Binder variants against UPF0146 protein PH0209

The target is UPF0146 protein PH0209 from Pyrococcus horikoshii.

Target sequence: MIEVAEIIAREIRRGKIVEIGVGFYLEVAKRLRESGIDILVVDINEKAINYARKQGIKGVVDDIFNPTLGIYKDAKAIYSIRPAPEMMKPLLDLARKLKIPLYIVPLTGDRTPNGMKLINYKGIPIYKWEP

Starting binder sequence: GKSLDDFSDEELKKLLKKNLDIFNKDPEAFLESKEYKELKEAIKNSDPDVYQFLEAARTTGPKNEMAYKVIMKLLYRAKRRLREEKKKKGGKNN

Here is the predicted structure of the unmutated complex.
Amino acid sequence: MIEVAEIIAREIRRGKIVEIGVGFYLEVAKRLRESGIDILVVDINEKAINYARKQGIKGVVDDIFNPTLGIYKDAKAIYSIRPAPEMMKPLLDLARKLKIPLYIVPLTGDRTPNGMKLINYKGIPIYKWEP
Amino acid sequence: GKSLDDFSDEELKKLLKKNLDIFNKDPEAFLESKEYKELKEAIKNSDPDVYQFLEAARTTGPKNEMAYKVIMKLLYRAKRRLREEKKKKGGKNN
């Protein structure tokens, strides 16, 4: 999934980016931070956020179904790696409200959400929404 | 063997929360746990594309992270179905 960091970093050179539903896979967030991005990770699972913080990644526990909008102040983009299908509408709603791009790497078997375009980058399907 | 379809949505929610608790204690050891192996078999029988994703020899990420994402996917699905079930009962009782 490092390929996801590459395409995001090419399009968003600097500023704040938020990963939603980070889980325990920090390599995309770490790569974006290495490229100069101010990265913040979000998950409902406190254990995932504690794990990120122990590795020096800023993180906040929050529920994307009832998002605390202040978390996203000044964000240039949001992204999510393999979100549950139920998360796709809240993610899109948030991106539309914030008027910033959204990138999603889908879970296997999930269909493209309406309003997003598919980018195939190095064999990785990435769905993108732009304001 | 068992399928996820053999569980009520309440039973499935409890099963997935149990797997998540075991995962949270030791994500690497979780992959070898009896609980996860039983869950994978049930997934194989109900969601074979998801099972193939979990078993791919060259995944696009670590197997424990893929297991976490699938557990969260199924947990959200069960919660949504329970919510929809309550709406149907409330609507029928009106």

Every structure and every effect on binding described here comes from computation, not from experiment.

(1) N24T+K69Y. In the starting binder, N24 hydrogen-bonds to target N45 and rests against target K47, while K69 hydrogen-bonds to the backbone of target G21 and I81 and lies along target R82. The double mutant should bind the target far less avidly than the starting design. It cannot be placed reliably on the target, so its contacts are unknown. A rigid tyrosine probably cannot reproduce the bonds made by the lysine's amino group, although N24T may share the responsibility. The starting design remains the running best.

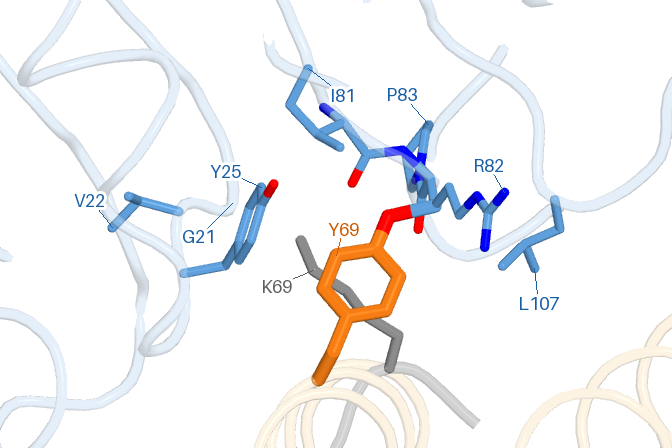
K69Y is shown with target G21, I81 and R82, with the old side chain in gray, the new one in orange and target residues in blue. Only one of the repeated predictions is pictured each time, with dashes for its possible hydrogen bonds; only those that persist from model to model count as bonds in the text.

(2) N24L. Binder N24, in helix 1, contacts target N45 and K47. Per the model, N24L probably enhances recognition of the target. Leucine gives up the hydrogen bond to target N45 but fits against target F24, N45 and K47, and its backbone hydrogen-bonds to K47. Binder Y68 also settles against target D43. Covering the aromatic ring and the aliphatic part of the lysine seems to be worth more here than the lost polar bond. N24L is carried forward.

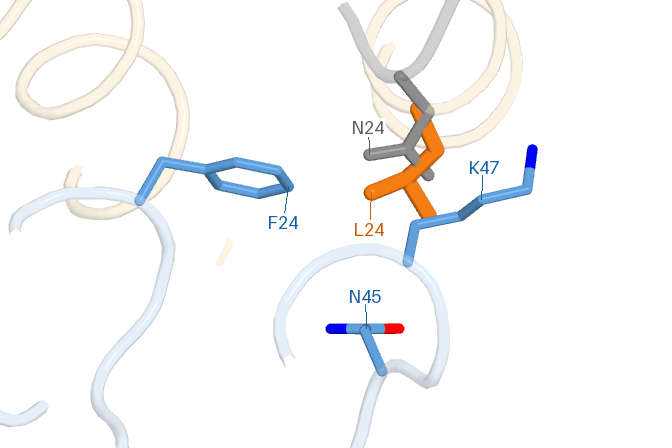
N24L is shown with target F24, N45 and K47.

(3) L24E. Binder L24 covers target F24, N45 and K47. Following L24E, the complex is predicted to be much less stable. Glutamate hydrogen-bonds to target N45 and still touches K47, but leaves F24. Binder Y68 loses its hydrogen bond to target N45 and its packing against D43 and N45, and new contacts elsewhere do not compensate. A carboxylate probably suits this partly nonpolar patch poorly, despite the nearby lysine, and appears to unsettle the neighbouring tyrosine. The running best keeps L24.

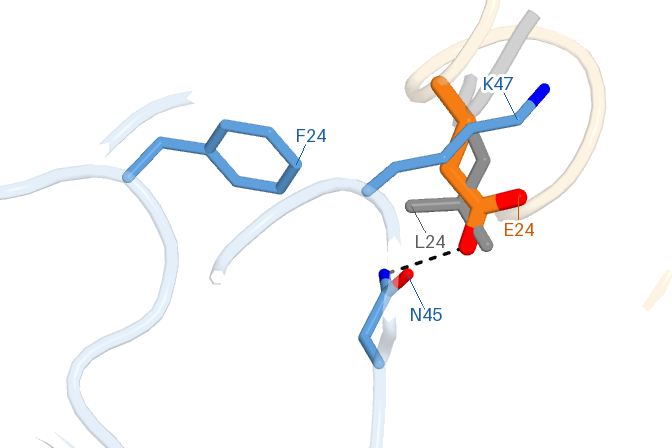
L24E is shown with target F24, N45 and K47.

(4) P62E. Binder P62, early in helix 5, has no consistent contact with the target in the running best. The predicted binding call for P62E is an improvement. Glutamate makes no consistent contact either, so the contacts do not explain the result. An effect on the local backbone or on longer-range electrostatics is possible. P62E joins N24L in the running best.

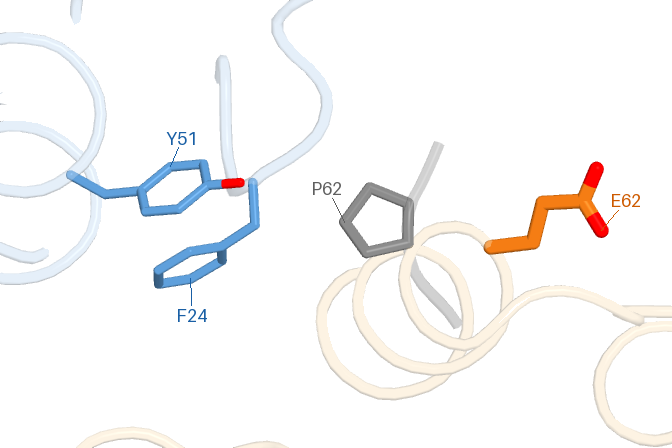
P62E is shown with target F24 and Y51.

(5) D49M. Binder D49, in helix 4, does not regularly touch the target. The D49M variant is expected to bind about as well as the running best. Methionine reaches target T108, but this contact in a target loop probably buries too little surface to matter alone. The substitution is not adopted here.

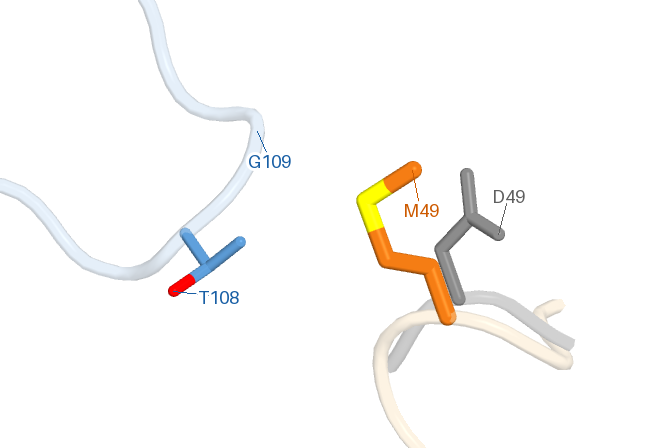
D49M is shown with target T108 and G109.

(6) K25R. Binder K25, in helix 1, only grazes target K47. The K25R mutant is predicted to bind much as the running best does. Arginine makes the same marginal contact, and exchanging one long, positive side chain for another presumably changes little at the edge of the site. The running best is unchanged.

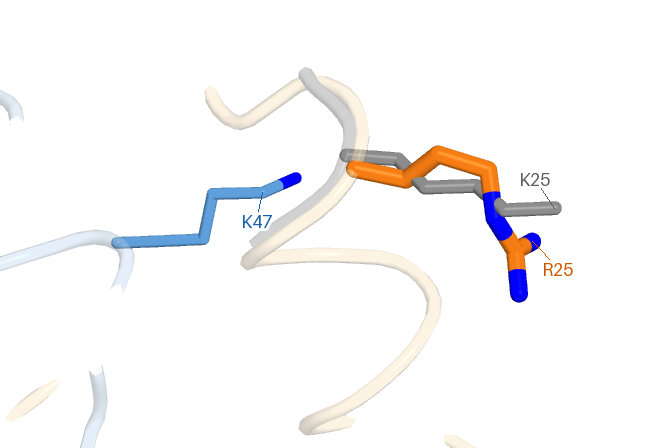
K25R is shown with target K47.

(7) N64I+E65G. In binder helix 5, N64 has no lasting target contact, while E65 hydrogen-bonds to the backbone of target F24 and lies against target Y25. Per the model, the pair probably enhances recognition of the target. Binder I64 and P27 now both meet target F24. Binder G65 only brushes target F24 and Y25, and binder M66 and K69 no longer pack against target R82. A fuller nonpolar enclosure of the F24 ring may outweigh the lost hydrogen bond, though the separate effects of the substitutions are unknown. Both are carried forward.

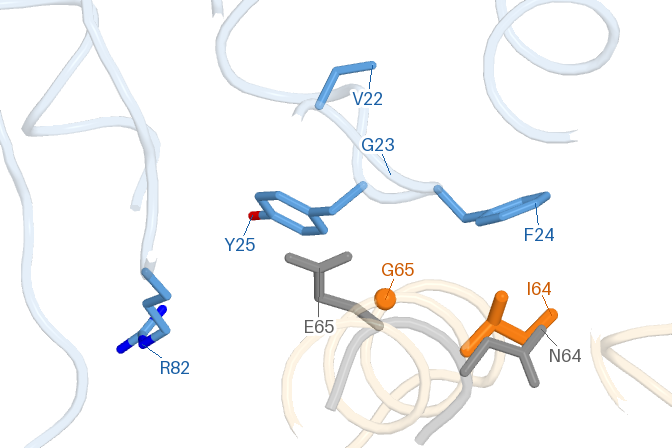
N64I+E65G is shown with target G23, F24, Y25 and R82.

(8) I22L+F53S+R77K. Binder I22 in helix 1 has no regular target contact, F53 in helix 4 rests on target R82 and L107, and R77 in helix 5 just reaches target E86. Following these substitutions, the modelled complex is about equally stable. Binder L22 and K77 behave like the residues they replace, and S53 only skims target L107 and T108. Binder M66 gains contact with target R82 and L107, which may make up for the missing ring. Meanwhile, binder L24 loses contact with target N45, and binder E62 comes near the like-charged target E27. Gains and losses may cancel, and the set is not adopted.

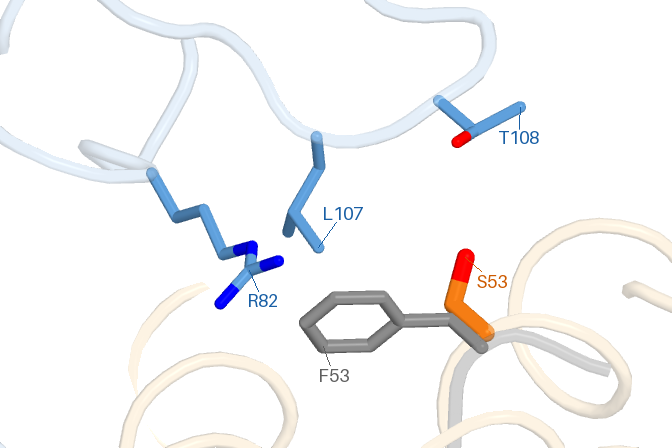
F53S is shown with target R82, L107 and T108.

(9) L24E+T59D+G65N. Binder L24 sits against target F24, N45 and K47, loop residue T59 has no consistent partner on the target, and G65 lightly touches target F24 and Y25. Here the computed call is greatly weakened binding relative to the running best. Binder E24 hydrogen-bonds to target N45 and, through its backbone, to K47, but no longer covers F24. Binder D59 stays out of steady contact, while N65 bonds to the backbone of target F24 and packs against F24 and Y25. Binder P27 loses target F24, F53 loses target R82, and Y68 loses its hydrogen bond to target N45. Variant 3 makes L24E the likeliest cause, although the other substitutions may contribute. None is kept.

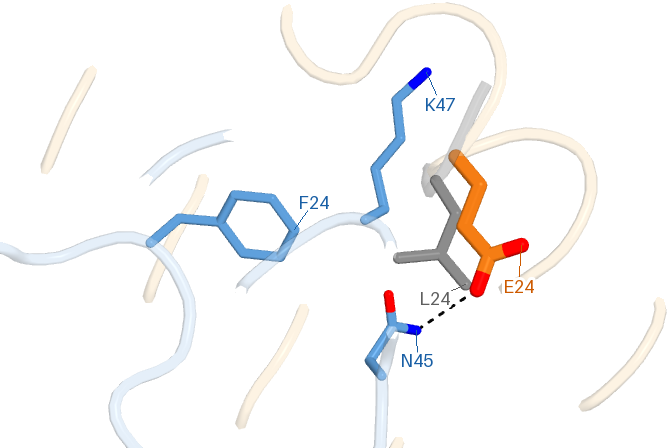
L24E is shown beside target F24, N45 and K47.

(10) K25D+D49M+F53S. Binder K25 grazes target K47, D49 lacks a regular contact, and F53 lies on target R82 and L107. This variant is predicted to bind slightly better than the running best. Binder D25 remains at the fringe of target K47, M49 meets target T108, and S53 only brushes target L107 and T108. Binder M66 takes up target R82 and L107, as in variant 8, and binder K69 regains R82. Replacing a positive charge with a negative one near target K47 may help, as may the repacking around helix 4. D49M alone and F53S in another combination make little difference, but K25D is not tested alone, so the small gain belongs to the set. All three are carried forward.

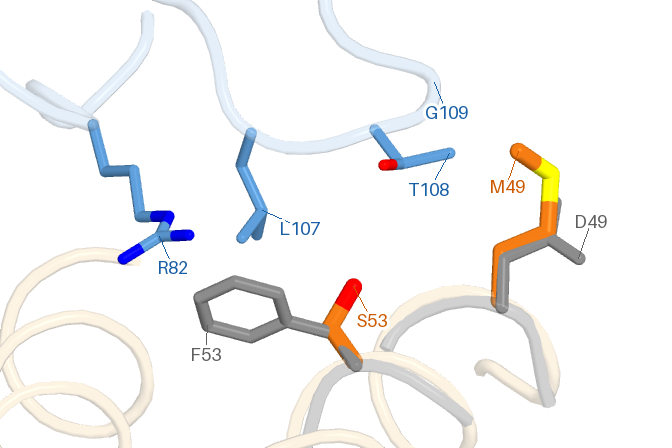
D49M+F53S is shown with target R82, L107, T108 and G109.

(11) I64M+R77Y. Binder I64 presses on target F24, and R77 is only in glancing contact with target E86. The double mutant is expected to bind about as avidly as the running best. Methionine keeps target F24 and extends to target Y51, while tyrosine engages E86 no more than arginine does. Binder E62 gains target Y25, but binder M49, K69 and Y76 lose their packing against target T108, R82 and E86, respectively. Position 64 seems to accept either nonpolar side chain, with the shifts elsewhere perhaps balancing out. Neither substitution is kept.

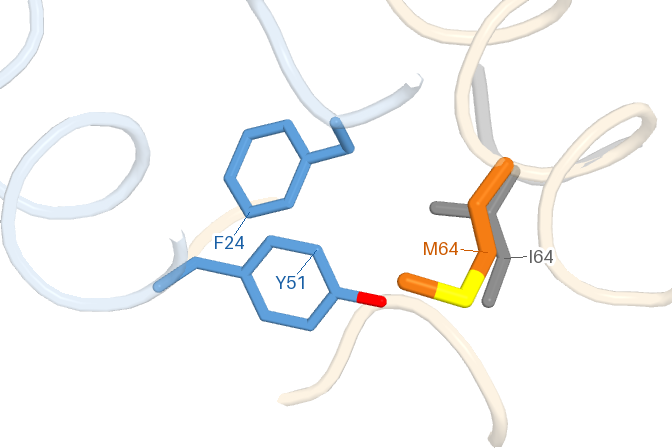
I64M is shown with target F24 and Y51.

(12) L24E+R58P. Binder L24 contacts target F24, N45 and K47, and its backbone hydrogen-bonds to K47. Binder R58 lies in a loop without steady target contact. Per the model, the pair probably impairs recognition of the target. Binder E24 again bonds to target N45 and touches K47, while P58 finds no regular partner. Target F24 loses its packing with binder positions 24, 27 and 64, and binder M49 leaves target T108. Binder E62 gains a hydrogen bond to target Y25 but approaches the negative target E27. Uncovering F24 is a plausible cause, consistent with the other L24E variants, while the effect of the proline cannot be separated. The running best stands.

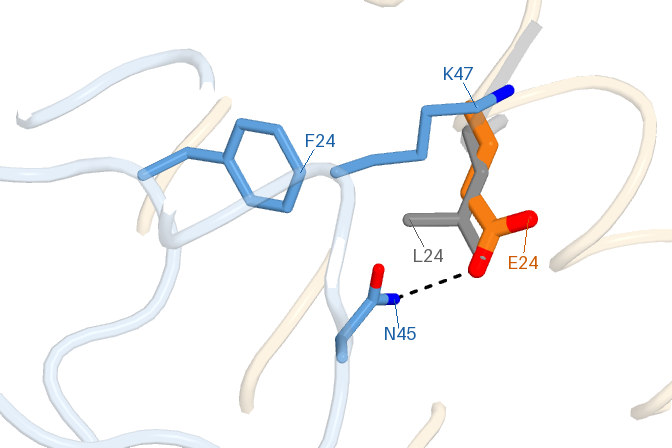
L24E is shown alongside target F24, N45 and K47.

(13) Y68W. Binder Y68, in helix 5, nestles against target G23, F24, D43 and N45, and hydrogen-bonds to the latter two. Following Y68W, the complex is computed to be far less stable. Tryptophan still touches target G23, F24 and N45 but makes neither hydrogen bond. Binder L24 also loses target N45, P27 loses target F24, and M49 loses target T108. The site probably needs the tyrosine hydroxyl as well as a ring, and the bulkier indole may displace its neighbours. Y68 stays.

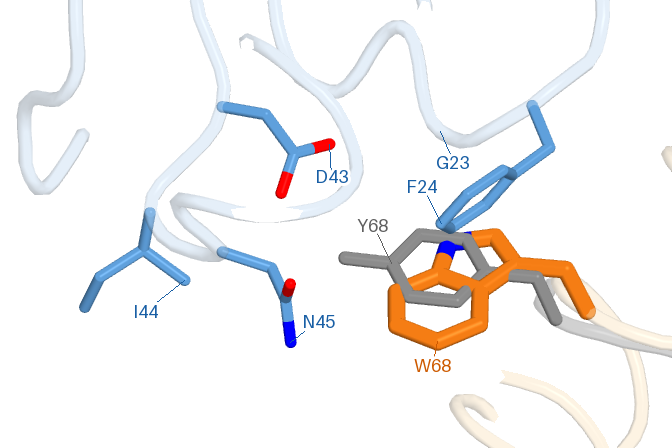
Y68W is shown with target G23, F24, D43 and N45.

(14) L24W+K69Y. Binder L24 covers target F24, N45 and K47, while K69 bonds to the backbone of target G21 and I81 and runs along target R82. The L24W+K69Y variant is predicted to bind far worse than the running best. Tryptophan keeps the leucine's partners and adds target A48. Tyrosine loses the lysine's backbone bonds, instead lying against target P83, A84, P85 and L107 and hydrogen-bonding to D110. Binder S53 gains contacts with target L107 and T108, but M49 leaves T108 and Y68 loses its packing on target F24 and N45. Both variants containing K69Y suffer large predicted losses, which suggests that the lysine is an anchor, though both also change position 24. Neither substitution is kept.

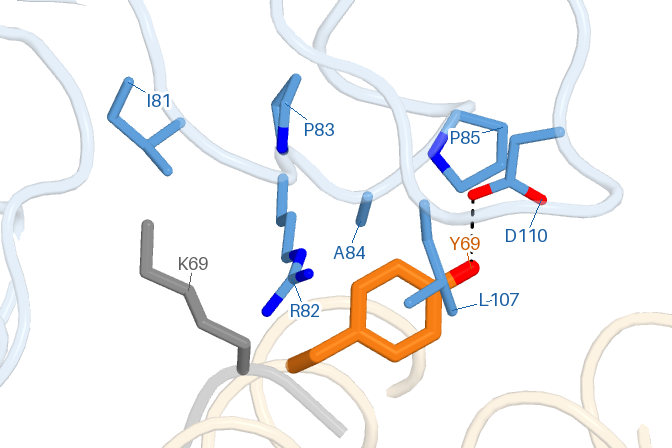
K69Y is shown with target I81, R82, P83, A84, P85, L107 and D110.

The best design overall is variant 10, which carries N24L+K25D+D49M+F53S+P62E+N64I+E65G. It is predicted to bind far better than the starting design, and its interface is modelled with confidence.

Final binder sequence: GKSLDDFSDEELKKLLKKNLDIFLDDPEAFLESKEYKELKEAIKNSDPMVYQSLEAARTTGEKIGMAYKVIMKLLYRAKRRLREEKKKKGGKNN

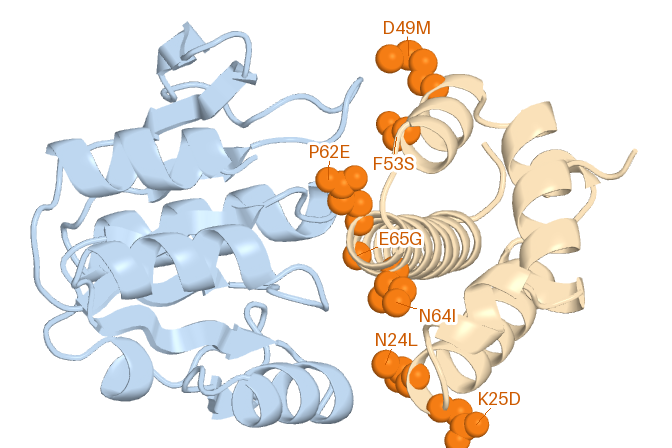
The final complex is shown with the target in pale blue, the binder in pale orange and the side chains that differ from the start as orange spheres.

The predictions favor a binder that surrounds target F24 with nonpolar side chains, here F23, L24, P27 and I64. Leucine is preferred to asparagine or glutamate at binder position 24, and position 64 appears to accept isoleucine or methionine. Beside this patch, binder helix 5 supplies specific polar contacts: Y68 bonds to target D43 and N45, and K69 bonds to the backbone of target G21 and I81. Further along that helix, K73 and R80 form salt bridges with target D110 and E86, respectively, and Y76 lies against target F65, A84, E86 and M87. These three binder positions are not varied, so their value is inferred from contacts alone.

Around target R82, L107 and T108, the predictions are more tolerant, accepting either binder F53 or a serine there with M66 taking over the packing. They also favor glutamate over proline at binder position 62, for reasons the contacts do not reveal. They argue against glutamate at binder position 24, tryptophan at 68 and, less certainly, tyrosine at 69. In these models, new contacts from a larger side chain do not appear to make up for losing the packing around target F24 or the hydrogen bonds beside it.